# Minibinder variants against leucine dehydrogenase

The target was leucine dehydrogenase from Pseudomonadota.

Target sequence: MSVFSLPDFADHEQVVFCSDDASGLKAIIAVHNSNLGPALGGCRMWHYATEDDAIRDVLRLSRGMTYKSALAGLKLGGGKSVIIGNPRTDKTPALLDAFARALNQLNGRYVAAEDSGTSVADMKYLAERTPHVAGIEDKPSHEAEGMRSGDPSPATAYGTFFGIKAAVKRKLGRDSLDGLRVAIQGVGNVGFDLARQLKEAGAELWVSDIHEENLVRARTELGASALAPEAIYAANVDVFAPCALGAILNDETIPQLHASIVAGAANNQLAEVRHGSALMHRGILYAPDYVINAGGIIDIYHERIGFQRAALLRHVEGIHDTLLEIFERADREARPTGEVADALAEERFKR

Starting binder sequence: SIESIEVEKKSYGLRIRIEFPPDSTFEENRDDTFALFGDELEILGSPLGPELHSYSAKLGKYRLAFEFPLDTKVAVIKITRLQ

Co-folded model of the target and the binder:
Amino acid sequence: MSVFSLPDFADHEQVVFCSDDASGLKAIIAVHNSNLGPALGGCRMWHYATEDDAIRDVLRLSRGMTYKSALAGLKLGGGKSVIIGNPRTDKTPALLDAFARALNQLNGRYVAAEDSGTSVADMKYLAERTPHVAGIEDKPSHEAEGMRSGDPSPATAYGTFFGIKAAVKRKLGRDSLDGLRVAIQGVGNVGFDLARQLKEAGAELWVSDIHEENLVRARTELGASALAPEAIYAANVDVFAPCALGAILNDETIPQLHASIVAGAANNQLAEVRHGSALMHRGILYAPDYVINAGGIIDIYHERIGFQRAALLRHVEGIHDTLLEIFERADREARPTGEVADALAEERFKR
Amino acid sequence: SIESIEVEKKSYGLRIRIEFPPDSTFEENRDDTFALFGDELEILGSPLGPELHSYSAKLGKYRLAFEFPLDTKVAVIKITRLQ
């Protein structure tokens, strides 16, 4: 079966298969679209069960980066790379050297960043061998609590906070978050930073996490109420903010929701596309995950274009107005917000 | 014309930031920037897109990535030595 026949092939400009016997490198690099600029996307490393699984993953993820970049207002296209292998045993200097040569051969059409199975340290290693990597620059330490080089968590949380403000404005008619009730699923780095901003804005917080240390921190520092993971969906709150797991909005969880807004940082929150319609039919406003969580890619973009803190923050704050545009159009057209987001992205990059 | 040049030594090589006058054009700024590296600079094609704002190049053993942000009068250049 050819790549062109795969369900995930969607007019990808280039798919490159790279190998190096000496290092054991087997990698696939996809450039989905570069109309807005060089294709940027993470380098995932995983021991895929089949090569077909790796091909499908790189096709799907590279396309997703095009849409995400377009709605984030970036001059970047969408790309992705996968390295087939076990990141714990196969990720050697020789393998990364071979991958850097592959990046150079693409002449900047693709820019790599970290993803599952790779790290900021790996990107810094690659940066000594190719200029075509991102997520590598150090930032001042007092900004590092919120804005660390190679760590997009603070920018992601900042953007998600502004996205919640947009959802609250649209659904509840309020600019103030004082007294707002928010349930946050997952209070790791991103979820805790979001919780801190919401608490500072006067919100009341309920949190769940599988790690007790995260719950203790949220209770002691933020006064949050802890819930069991299964109880978070039915929490009597205004906003449900998923910040950890994918596919948590499904046939079993959507009927449990009391929140009128779902707005959180987690990737792939809908189990299936049809679940966007399910939320809409329940009168629940859904902030599309790849729009609201774009602060991280915006941070990486600003590293690339000559980082200035004020410009970065203003750009991430723009997630607010992007979401308002999506919400208004979705109401006008009676369509799920995810479909509207996709249509707006296509209007930006296909021109 | 170029208003300022900042050069920062990095573990990977060099990062250069150039500021241009407010009334300058992208085309002038791009051409002036490329001229700094001389006639041996080889542009390795242009990124696809409605505006050509990112470039890849080589100069001998060095690989260069140029970024010209559309809304600023700035160029950012990353320079890495090829092995």

All structures and outcomes here were computed by a model, not measured in an experiment.

Trial 1. G49Q replaced a loop glycine that had no consistent contact with the target. Versus the starting design, which served as the first template, the variant was predicted to be a far weaker binder. The model could not place it reliably on the target, so no new contacts could be read. The loop may have needed glycine's small size or backbone flexibility, and G49 was kept.

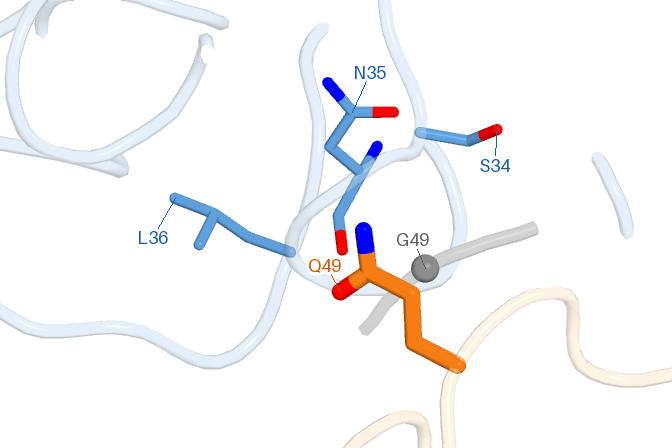
G49Q laid onto the starting design's pose near target S34, N35 and L36, with the old side chain gray, the new one orange and target residues blue. Throughout, dashed lines are the polar contacts of just the one model drawn; the text goes by what most predictions agree on, which may be fewer bonds.

Trial 2. P69D replaced a proline in strand 5 that rested against target I305. Predicted affinity rose sharply, and this variant became the template. D69 still touched I305, while binder L70 lost its contact with target K75. These contacts did not explain the gain. Removing proline may have regularized the strand, or a negative charge may have suited the nearby K75.

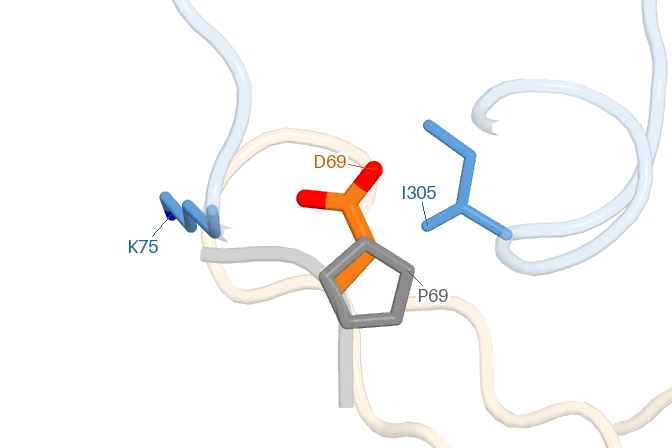
P69D with target K75 and I305.

Trial 3. P47V+T80V changed a strand 3 proline lying against target P38 and a strand 6 threonine lying against target E128, R129, T130 and P131. Given this pair, the model expected improved binding, and both replacements joined the template. V47 kept P38 and added target G37 and R109, while V80 kept threonine's partners. Binder K10 also settled against target E137, and the backbone of binder L44 hydrogen-bonded to target N107. Valine favors strands and may have fitted both patches better, but neither replacement could be credited separately.

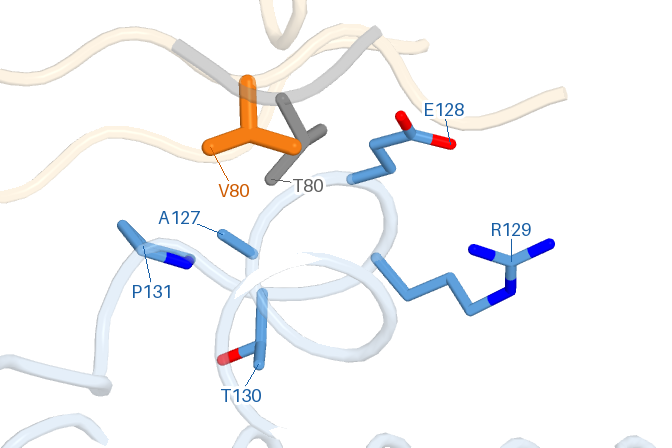
T80V with target A127, E128, R129, T130 and P131.

Trial 4. R15Q replaced a strand 2 arginine that hydrogen-bonded to the backbone of target E303. The modelled association was on par with that of the template, which was retained. Q15 only grazed target G306, and binder K78 lost its packing against target P131. Apparently neither lost contact was essential.

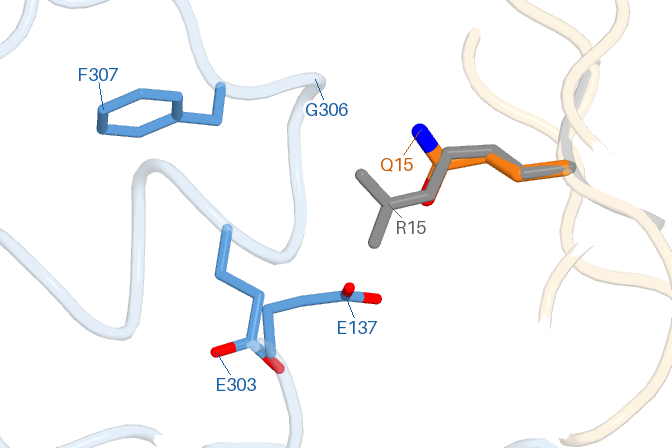
R15Q with target E137, E303, G306 and F307.

Trial 5. R15M+V76L changed the same arginine along with a strand 6 valine that touched target I305. Per the model, the pair probably left recognition of the target intact, and it was not carried forward. M15 had no persistent target partner, while L76 stayed against I305. That hydrophobic contact seemed to accept either aliphatic side chain.

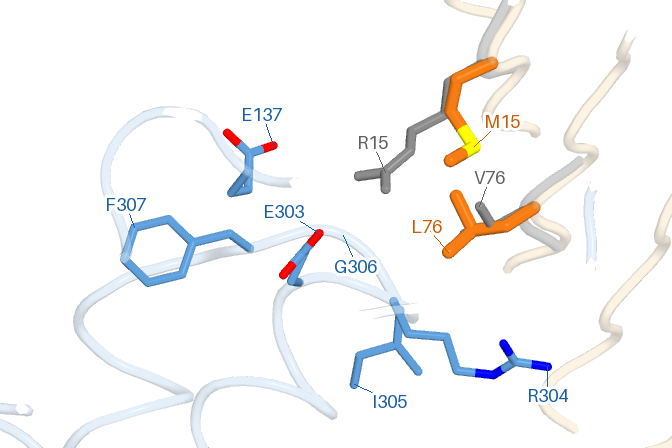
R15M+V76L with target E137, E303, R304, I305, G306 and F307.

Trial 6. S11Q+E67S changed a loop serine that brushed target E128 and a strand 5 glutamate that formed a salt bridge with target R304. Introduced into the template, the pair produced no net change in predicted binding and was set aside. Q11 hydrogen-bonded to E128, whereas S67 hardly reached R304. The new bond may have offset the lost bridge, or both may have mattered little.

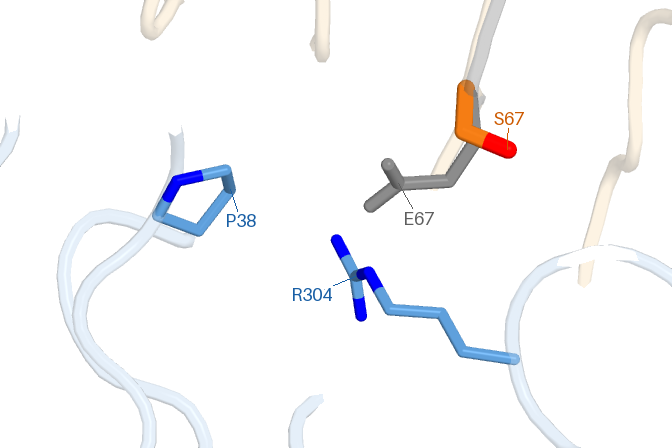
E67S with target P38 and R304.

Trial 7. R15Q+V47F replaced the arginine bonded to target E303 and the valine seated against target G37, P38 and R109. Versus the template, this variant was predicted to bind far more weakly, and it was dropped. Q15 skimmed target E137, and F47 lay against target P38, G108 and R109. Binder K78 and L82 lost their packing against target P131 and R129, respectively. Since R15Q alone had been neutral, V47F was the likely cause, perhaps because its ring was too bulky for this target loop and shifted the binder.

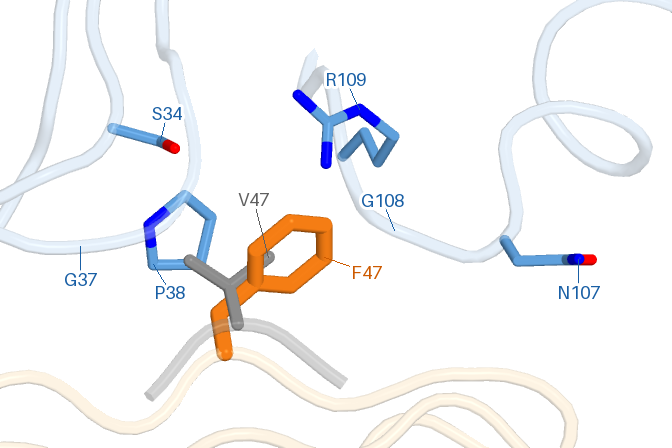
V47F with target S34, G37, P38, N107, G108 and R109.

Trial 8. R15T put a short, branched residue in place of the arginine that reached the backbone of target E303. Computed affinity stayed level, and the template was unchanged. T15 made no lasting target contact. Together with the glutamine and methionine variants, this suggested that position 15 contributed little.

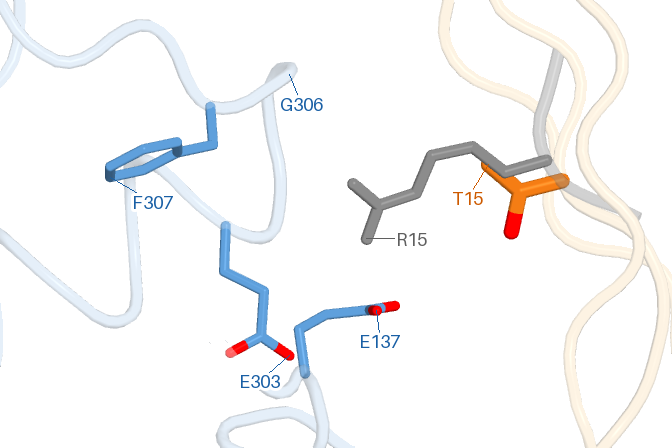
R15T with target E137, E303, G306 and F307.

Trial 9. Y12F+E67K changed a loop tyrosine, which lay against target A127, E128 and I136 and hydrogen-bonded to target E137, along with the glutamate paired with target R304. Given these replacements, the model expected greatly diminished binding, so neither was kept. F12 retained only A127 and I136, and K67 brought a positive charge against R304. Binder K10 lost its packing against E137, binder R15 its bond to target E303, and binder L82 its contact with target R129. Charge repulsion was a plausible cause, since a neutral serine at 67 had been tolerated alongside S11Q, but the missing tyrosine hydroxyl could also have contributed.

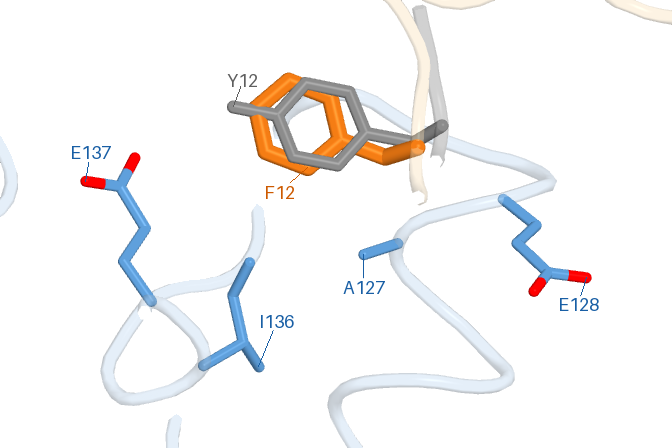
Y12F with target A127, E128, I136 and E137.

Trial 10. R63Q+D69S changed two strand 5 residues. R63 touched target N104 and P131 and hydrogen-bonded to the N104 backbone, while D69, in this template, formed a salt bridge with target K75. The modelled association was disfavored relative to the template, which stood. Q63 kept both neighbors without the hydrogen bond, and S69 only brushed target I305. Binder E51 took up a salt bridge with K75, binder K78 came near the like-charged target R304, and binder K10 lost its packing against target E137. Losing either the backbone bond or the D69 bridge could have accounted for the decline.

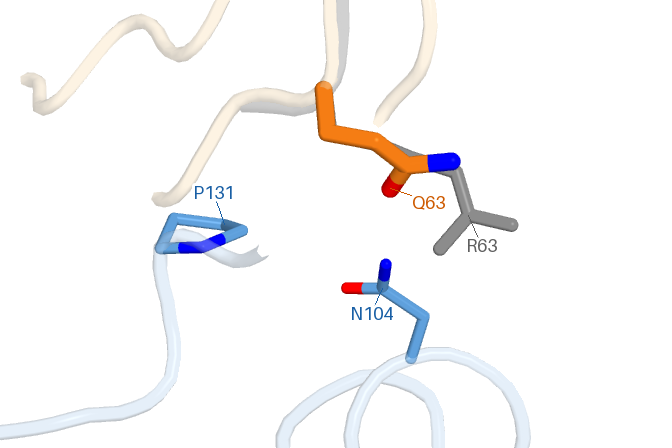
R63Q with target N104 and P131.

Trial 11. G49H replaced the loop glycine, which now lightly touched target N35, L36 and G37. Per the model, it probably impaired recognition of the target, and glycine stayed. H49 lay against target L36 and K75, binder E51 bridged to K75, and binder L52 reached target I305. However, binder L44 lost its bond to target N107, and binder V47 and K10 lost their packing against target R109 and E137, respectively. As with glutamine, adding a side chain here may have distorted the loop or crowded the interface.

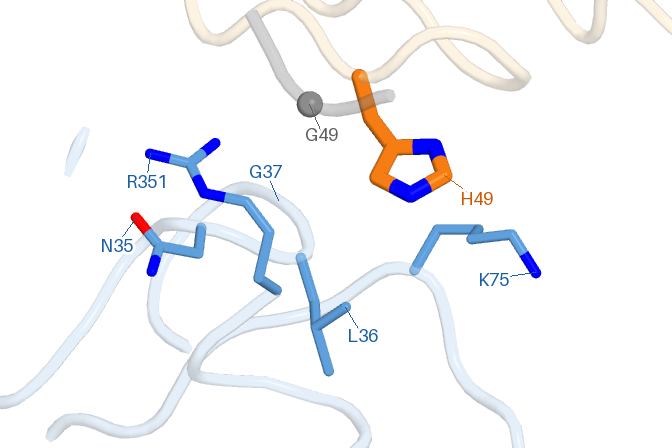
G49H with target N35, L36, G37, K75 and R351.

Trial 12. A65Q lengthened a strand 5 residue that sat against target P131. Introduced into the template, it produced no net change in expected binding and was not adopted. Q65 touched both P131 and target H132, but the hydrogen bonds from binder Y12 to target E137 and from binder S56 to H132 disappeared. The gain and losses may have cancelled.

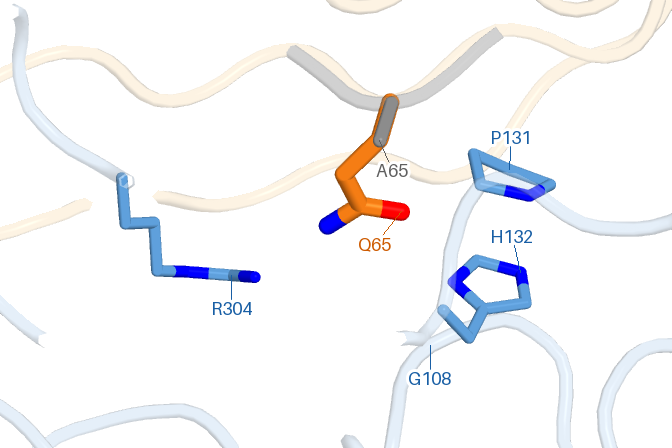
A65Q with target G108, P131, H132 and R304.

Trial 13. V80N replaced the strand 6 valine nestled against target E128, R129, T130 and P131. Versus the template, the variant was predicted to be much the weaker binder, and valine was retained. N80 hydrogen-bonded to the backbone of target A127 and T130 but packed only against P131. Those bonds probably failed to repay the lost packing and the cost of stripping water from an amide.

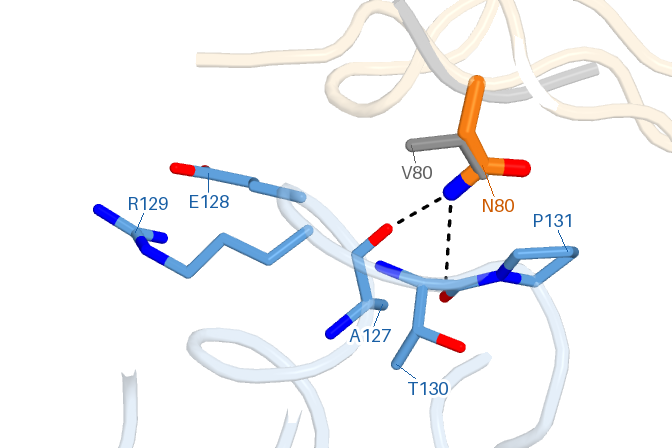
V80N with target A127, E128, R129, T130 and P131.

Trial 14. E51D shortened a loop glutamate that lay against target K75. Predicted affinity held level, so the template kept E51. D51 still touched K75, suggesting that either acidic side chain could serve here.

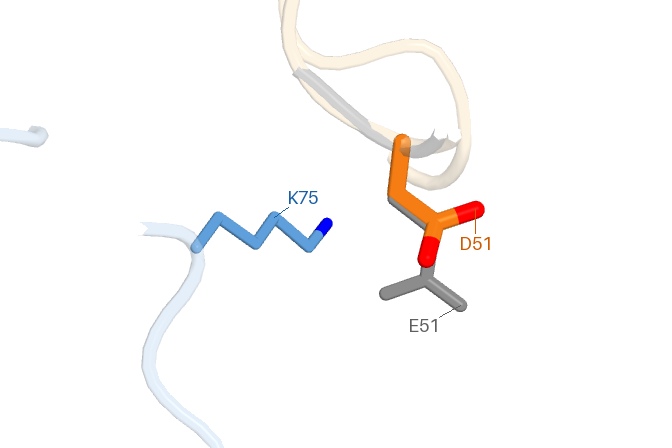
E51D with target K75.

Trial 15. L48F replaced a strand 3 leucine with no regular target contact. Given this replacement, the model expected unaltered binding, and leucine remained. F48 made only glancing contact with target N35, probably too little to matter.

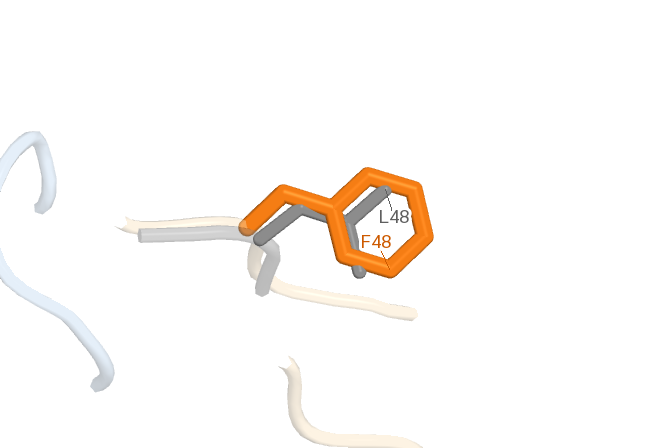
L48F, with no target residue close enough to be drawn.

The best design overall was the template from trial 3, carrying P47V+P69D+T80V, and it was predicted to bind far better than the starting design.

Final binder sequence: SIESIEVEKKSYGLRIRIEFPPDSTFEENRDDTFALFGDELEILGSVLGPELHSYSAKLGKYRLAFEFDLDTKVAVIKIVRLQ

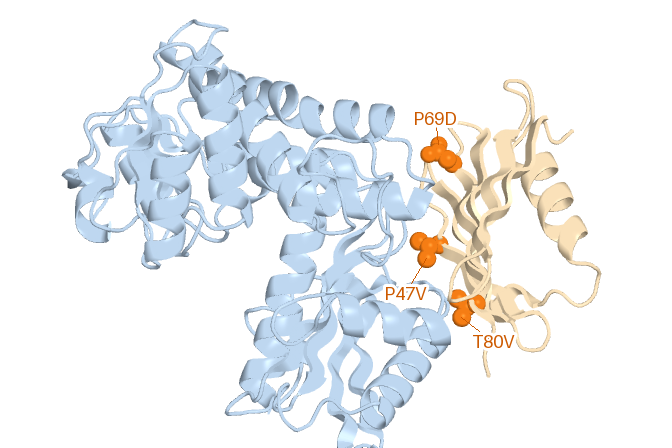
The whole final complex, with the target pale blue, the binder pale orange and the side chains that differ from the start shown as orange spheres.

The predictions favored compact hydrophobic side chains on the binder's strands: V80 against target E128 through P131, V47 against target G37, P38 and R109, and valine or leucine at 76 against target I305. They also favored negative charge around target K75, where binder D69 and D71 formed salt bridges and binder position 51 accepted either acid. P69D was the one replacement that gave a large predicted gain by itself. Binder Y12, against target I136 and E137, and R63, against target N104 and P131, looked worth keeping, although each was changed only as part of a pair.

Binder position 15 was permissive, and positions 48 and 65 each tolerated the larger residue tried. The predictions argued against replacing G49 or putting a polar amide at 80, and probably against an aromatic ring at 47. Less certainly, they also disfavored a positive charge at 67, where it faced target R304.